Target, a cyclase family protein from Tomitella: MHHHTPTAAHAARPRRIVDLTHTLDEDFPLWPGDPLFRMRRIREAPEFLVHELCFGEHTGTHVDAPLHCVPGGDAVDRIRVDDLLAPLVLVDIADRTASDPDALATPADLAAWESLHGRIPDGALVALITRPARGRPDGKVNPEAPAQPHDDAEVHALTRSLTPDAAGIAHWPGFSREAAEFLVQRRAVVAIGTDAPSIDCGASTAFPAHHAVLGAGRYAVEMLAALRALPPAGATAVVAPLKHRGGSGGPARVLALLD

Starting nanobody: EVQLVESGGGVVQPGGSLRLSCVASRIIDGLYWAAWYRQTPGNQRDWLATITLRGRTDYADSVKGRFTVSRDNAKNTVYLQMNSLRPEDTALYYCRDLNGLYWGQGTLVTVSS

Predicted structure:
Amino acid sequence: MHHHTPTAAHAARPRRIVDLTHTLDEDFPLWPGDPLFRMRRIREAPEFLVHELCFGEHTGTHVDAPLHCVPGGDAVDRIRVDDLLAPLVLVDIADRTASDPDALATPADLAAWESLHGRIPDGALVALITRPARGRPDGKVNPEAPAQPHDDAEVHALTRSLTPDAAGIAHWPGFSREAAEFLVQRRAVVAIGTDAPSIDCGASTAFPAHHAVLGAGRYAVEMLAALRALPPAGATAVVAPLKHRGGSGGPARVLALLD
Amino acid sequence: EVQLVESGGGVVQPGGSLRLSCVASRIIDGLYWAAWYRQTPGNQRDWLATITLRGRTDYADSVKGRFTVSRDNAKNTVYLQMNSLRPEDTALYYCRDLNGLYWGQGTLVTVSS
Repeated sequence: MHHHTPTAAHAARPRRIVDLTHTLDEDFPLWPGDPLFRMRRIREAPEFLVHELCFGEHTGTHVDAPLHCVPGGDAVDRIRVDDLLAPLVLVDIADRTASDPDALATPADLAAWESLHGRIPDGALVALITRPARGRPDGKVNPEAPAQPHDDAEVHALTRSLTPDAAGIAHWPGFSREAAEFLVQRRAVVAIGTDAPSIDCGASTAFPAHHAVLGAGRYAVEMLAALRALPPAGATAVVAPLKHRGGSGGPARVLALLD
Repeated sequence: EVQLVESGGGVVQPGGSLRLSCVASRIIDGLYWAAWYRQTPGNQRDWLATITLRGRTDYADSVKGRFTVSRDNAKNTVYLQMNSLRPEDTALYYCRDLNGLYWGQGTLVTVSS
């Protein structure tokens, strides 16, 4: 031993890392009116391949910064680095989609979560799981579910959510104003998130969860992937948005670290 | 000023087929995802089918297996092939660009004996 007091001098490594980020391509679901994602090859020399990317700030798995809804709010490049590493809390409300496709997580849902898993820690990222596990909408496992390919079943679900219904309305569950306010005011969360297109439900016209969270100087993470691979608590989220000056948001690589 | 124009509507007997076209013009980035809807008098527009930029499709249960959506990106055109038509398919048919949320003017399909 060339070092007589060798403790774990190198950083501890997580036992498992889960990528919470969708692959972005030109077919990825967009919020209506947002700039298209485009990737254009700009070098023809065989030694180097380079593409030009053009996309909206709220494309793919992404962060909403306070500036998105709050005049003069912090831009994405001003989110504190200490807030980009957060305890991850997952609240599953998918069972409500059969009776209400625009269901809202409530403070009672959060209280029920805490009775099972303990207090939501200060500084958490609290994310919703809004879609059922692969299986029937009633929560039962589909015994005839063939091997779902390693496919993008979640991307297909996002595509369906963003396709308007017969009344011209898109649907997905979200946070109620009251739940978002509770998390910010009583649990000091740094962010809220969702596997859906928005933290507000699909039928929302006033976006009260955005205003509650972004108005308090916190951030949101939308279109998260693979949340069902994680326990309800115990993971650490790493949220790494594009850091462009004055941005209202940005695509982010989001990871969950488990010991 | 994006403009969507549907065509190909007409009168057809039950069991017949029609192919609708939707041509986009004055669109800077090309047609993105497109969807077909239909409307009967006094009712809301019903979603029928969506096609993504790379051609992935989704259908309402009411038309699955009978209607096929397709696209030709070089022509900024989306098609709806309607087979095994029924009298309840009689409606005004619209296409819609799902990025800019533009509507076409509609084309009338009448299915009657």

The site comprised a target loop around D25–L36, the strand residue R38, and a helical stretch around H156–T163. The nanobody's CDR1 and CDR3 lay against the loop, while CDR2 reached both target D27 and the helix. Residues are numbered sequentially along each chain, not by an antibody scheme, and substitutions always refer to the binder. All structures and changes in binding were computed, not measured.

The first variant was D29F/R56K/D58G/R96S. Binder D29, R56 and D58 had formed salt bridges with target R38, D27 and R160, respectively, while R96 grazed target P164. The variant was predicted to bind much more weakly than the starting design. It could not be placed reliably, though removing the acids that paired with target arginines was a plausible cause.

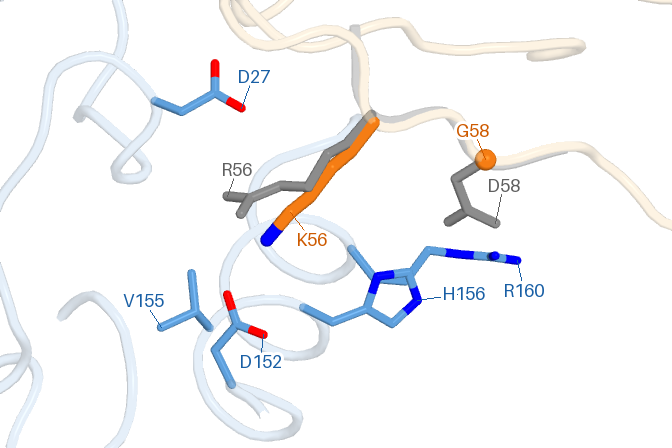
R56K and D58G near target D27, H156 and R160, with old side chains gray, new ones orange and target residues blue. Dashes in these pictures mark polar contacts in a single prediction; the text goes by what most predictions agree on, which may be fewer bonds.

T52R/R54G/R56K/R96K changed the group around target D27, which had a hydrogen bond from binder T52, a backbone hydrogen bond from R54 and a salt bridge from R56. R54 also paired with target D25, and R96 was peripheral. Predicted binding fell sharply. The pose was uncertain, but this acidic patch may need a particular geometry as well as positive charge.

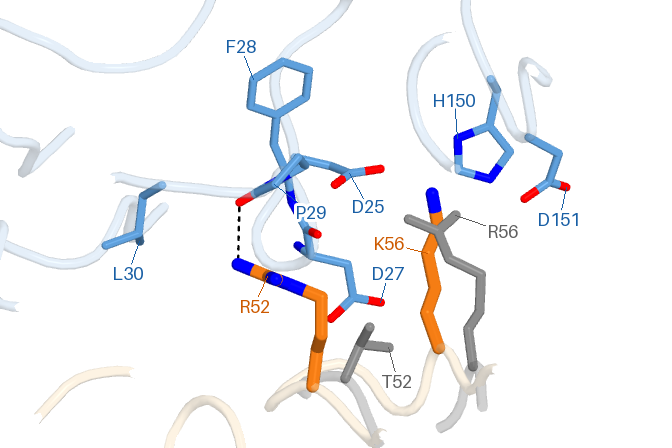
R56K and T52R beside target D25, D27 and P29.

In Y32H/W33R/L53R/N99Y, the original Y32 had touched target F28, L30 and L36, and W33 had rested on target P29 and T159. Binder L53 met target E26 and D27, and N99 bonded to the target G33 backbone. The set was predicted to diminish binding. With no dependable pose, no single substitution could be blamed.

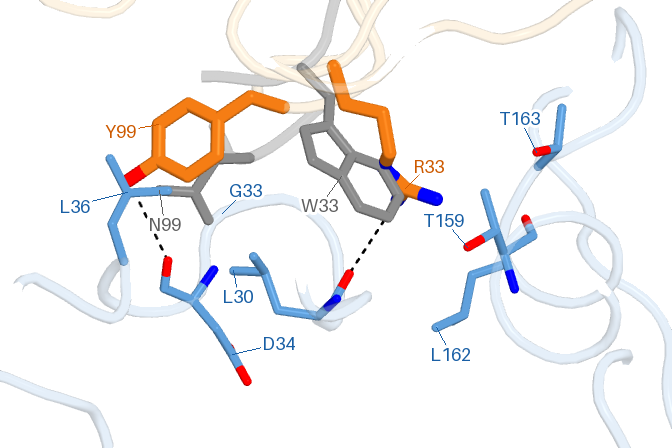
N99Y and W33R near target L30, G33 and T159.

R54L/L98Y/N99D/L101V altered R54, the partner of target D25 and D27, and a CDR3 stretch lying along target P32 and G33, with L98 barely engaged. It was predicted to be very harmful. The model gave no clear arrangement; losing a positive charge and adding a negative one near an acidic loop may have contributed.

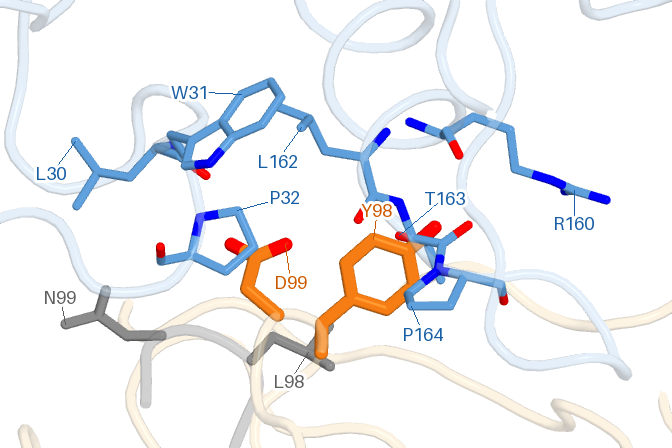
N99D and L98Y near target W31, P32 and P164.

D29Q/T50H/T52D/N99Q replaced the partners of target R38 (D29), D27 (T52) and G33 (N99), along with T50, which only brushed target T163. This variant was predicted to bind far worse. Its placement was unresolved, but an aspartate at binder position 52 could have repelled target D27.

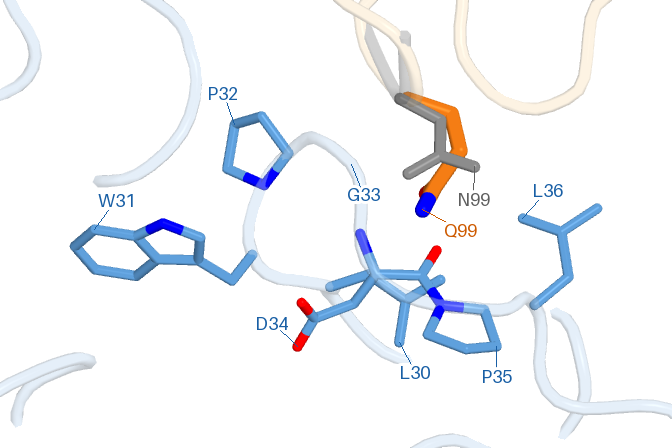
N99Q beside target W31, G33 and D34.

W33Q/L53N/R56Y/L101Q exchanged the hydrophobic residues lying against target P29 and T159 (W33), E26 (L53) and P32 (L101), plus the arginine paired with target D27. Binding was predicted to be weaker. No trustworthy pose emerged, leaving the loss of nonpolar surface and a salt bridge as a tentative explanation. The starting design remained the current lead.

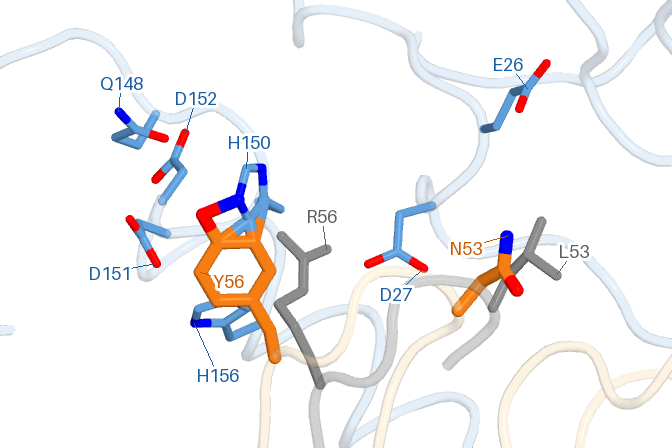
R56Y and L53N near target E26, D27 and H156.

Next came W33R/T50Y/T57H/N99Q. Binder W33 had covered target P29 and T159, T50 had skimmed target T163, T57 had no lasting contact, and N99 bonded only to target G33. The combination was predicted to boost binding greatly and became the current lead.

Binder Y50 now lay across target T159, R160 and T163, and R33 hydrogen-bonded to the target L30 backbone. Q99 kept the backbone bond to target G33, added bonds to the backbone of W31 and D34, and nestled against L30 and L36. H57 reached target P146 and Q148. The larger side chains at 50 and 99 probably spanned gaps that the shorter ones had left. However, W33R and N99Q had each appeared in a variant predicted to bind worse, so neither guaranteed a gain.

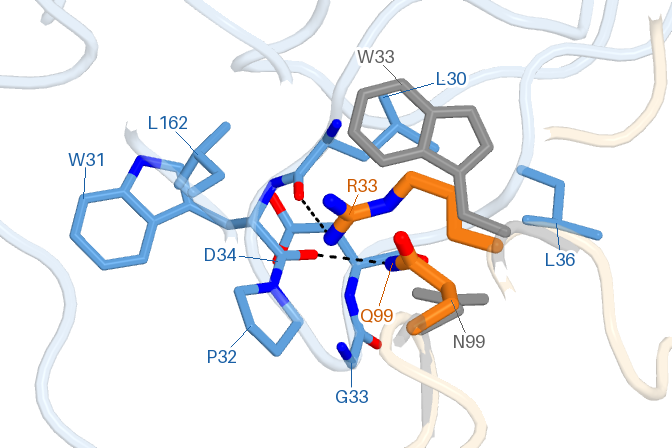
N99Q and W33R among target L30, W31, G33, D34 and L36.

G30P/Y32H/H57T/G100F was built on that lead, in which G30 and G100 made no persistent contact, Y32 touched target L36, and H57 met target P146 and Q148. It was predicted to bind more tightly and took over as the current lead.

Binder F100 settled against target G33 and L36, and H32 stayed on target L36 while bonding to the E26 backbone. R33 and R56 both gained contact with target T159. P30 remained off the target, and the restored T57 gave up the histidine's contacts, which suggested they were dispensable. Covering the leucine with an aromatic ring may have helped, as may stiffening CDR1 with proline, but these effects were not separated.

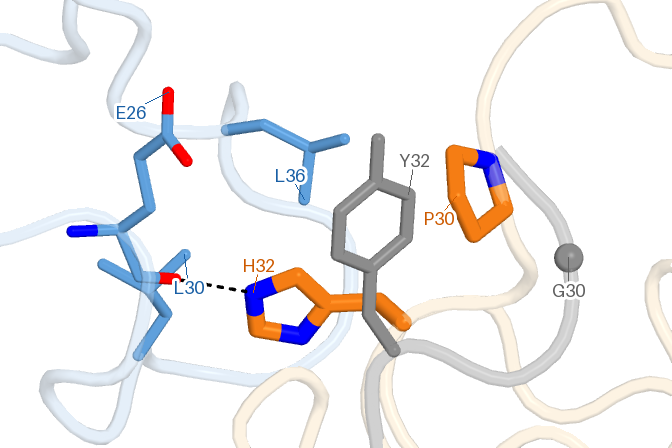
Y32H and G30P near target E26, L30 and L36.

R33W/Y50T/Q99N/F100G returned four positions to their starting residues. In the current lead, R33 hydrogen-bonded to target T163 and the backbone of T159 and L162, Y50 covered the helix, and Q99 and F100 held the loop around target G33. The reversion was predicted to diminish binding greatly.

Binder W33 touched target P29, T159 and L162 without those hydrogen bonds, T50 hardly reached the helix, N99 kept only its backbone bond, and G100 lost contact. Binder D58 and D61 also ended up near the like-charged target D138. The reverted residues appeared to matter as a group.

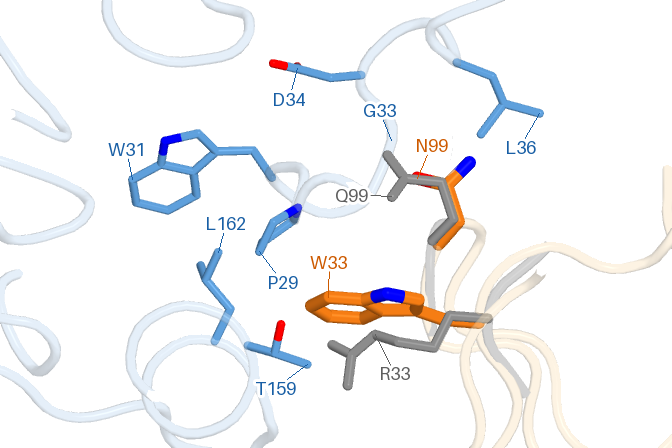
Q99N and R33W near target P29, G33, T159 and L162.

Y50T/R56F/D58N/F100Y changed Y50 on the helix, R56 between target D27 and T159, D58 against target H156 and R160, and F100 on target G33 and L36. Much weaker binding was predicted.

Binder F56 leaned on target H156 and N58 on target R160, but the salt bridges from both positions were gone. T50 made only glancing contact, Y100 no longer touched target L36, and R33 lost its bonds to the helix backbone. Neutral contacts apparently could not replace the charge pairs and the tyrosine's coverage.

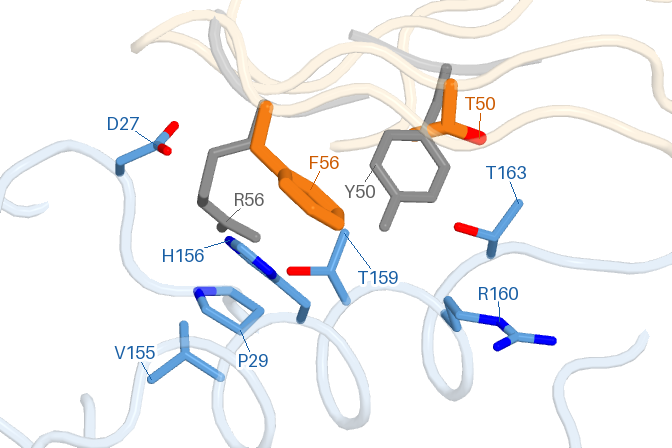
R56F and Y50T near target D27, H156, T159 and R160.

In R54I/D58Y/L98A/L101S, the outgoing R54 had paired with target E26 and D58 with target R160. L101 had rested on target P32, which L98 only grazed. The substitutions were predicted to be strongly harmful. The pose was unreliable, although losing salt bridges at both the loop and the helix would fit the result.

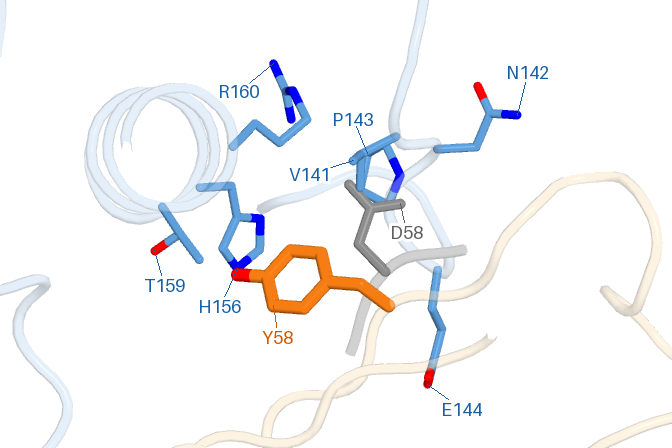
D58Y near target H156, T159 and R160.

T52Y/L53R/R56W/Q99W replaced residues that had all made hydrogen bonds, the first three to target D27 and Q99 to the target backbone at W31, G33 and D34. The variant was predicted to bind far worse than the current lead. It had no well-defined pose; bulky rings may have crowded these polar contacts.

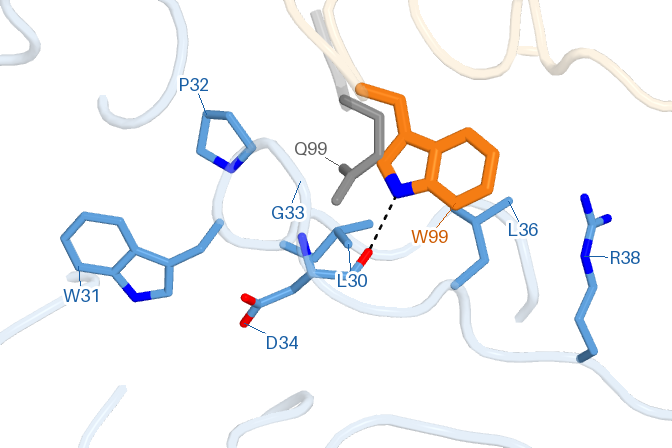
Q99W near target L30, W31, D34 and L36.

Y50R/L53F/R54F/L101F involved Y50 on target T159, R160 and T163, L53 and R54 at target E26 and D27, and L101 on target P32. A large drop in binding was predicted. The contacts could not be established, but an arginine facing target R160 and a phenylalanine facing acids both seemed poor matches.

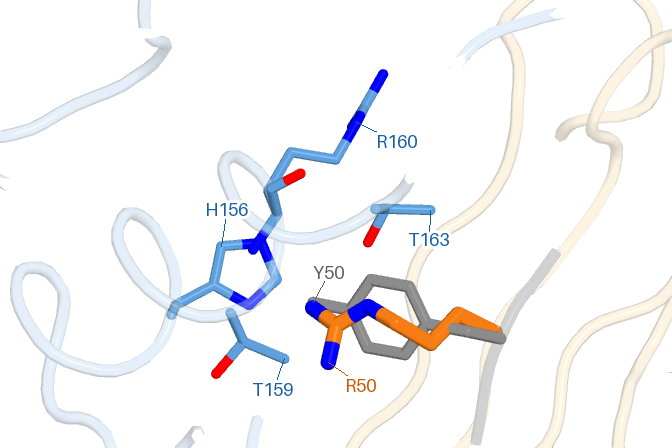
Y50R beside target H156, T159, R160 and T163.

With H32Y/Y50T/R56L/Q99E, the affected contacts were H32 with target E26 and L36, Y50 with the helix, R56 with target D27 and T159, and Q99 with the loop backbone. This was predicted to weaken binding severely. The placement was doubtful, but glutamate cannot donate side-chain hydrogen bonds to backbone carbonyls as glutamine can, and leucine cannot pair with an acid.

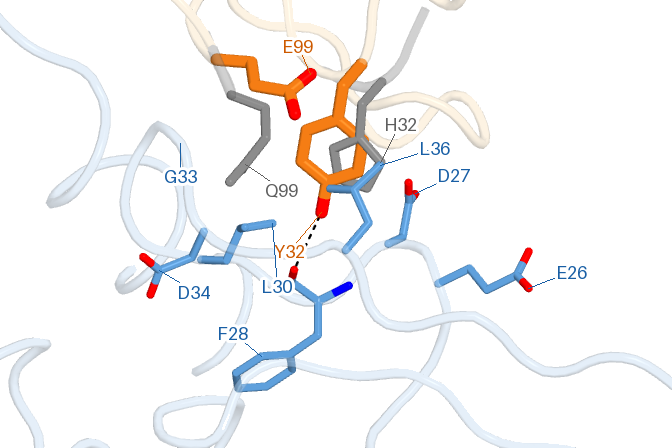
Q99E and H32Y near target E26, G33, D34 and L36.

H32K/G55M/Y59H/F100W changed H32 and F100, which both touched target L36, along with G55, which had no regular contact, and Y59, which brushed target R160. It was predicted to bind much more weakly. No credible pose was available to explain why, though the fit around target L36 or the CDR2 turn at G55 may have suffered.

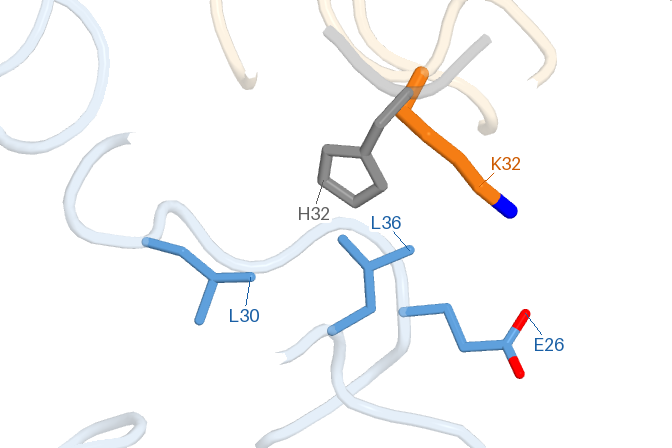
H32K near target E26, L30 and L36.

The best design overall carried G30P/Y32H/W33R/T50Y/N99Q/G100F. It was predicted to bind far better than the starting nanobody, with a confidently modelled interface.

Its sequence: EVQLVESGGGVVQPGGSLRLSCVASRIIDPLHRAAWYRQTPGNQRDWLAYITLRGRTDYADSVKGRFTVSRDNAKNTVYLQMNSLRPEDTALYYCRDLQFLYWGQGTLVTVSS

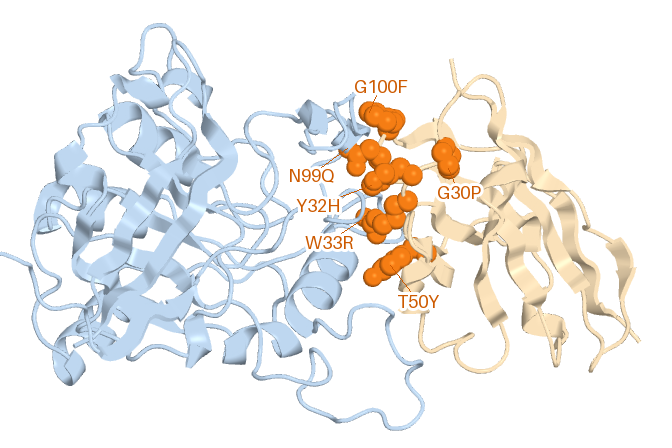
The whole final complex, with the target pale blue, the binder pale orange and side chains that differ from the start as orange spheres.

The predictions favored a binder that held both the target loop and the helix, although every variant changed several positions, so individual preferences remain inferences. On the helix, they favored tyrosine at binder position 50 across target T159, R160 and T163, supported by framework W47, with arginine at 33 donating hydrogen bonds. On the loop, they favored glutamine at 99 for the exposed backbone, histidine at 32 and phenylalanine at 100 around target L36, and leucine at 101 on target P32.

The favored design also matched charges: binder R54 and R56, assisted by the small hydroxyl side chain of T52, met target E26 and D27, while binder D29 and D58 met target R38 and R160. The changes to avoid, on these predictions, were removing those charge pairs, shrinking Y50, placing bulky or acidic residues at 52 or 99, and bringing like charges together.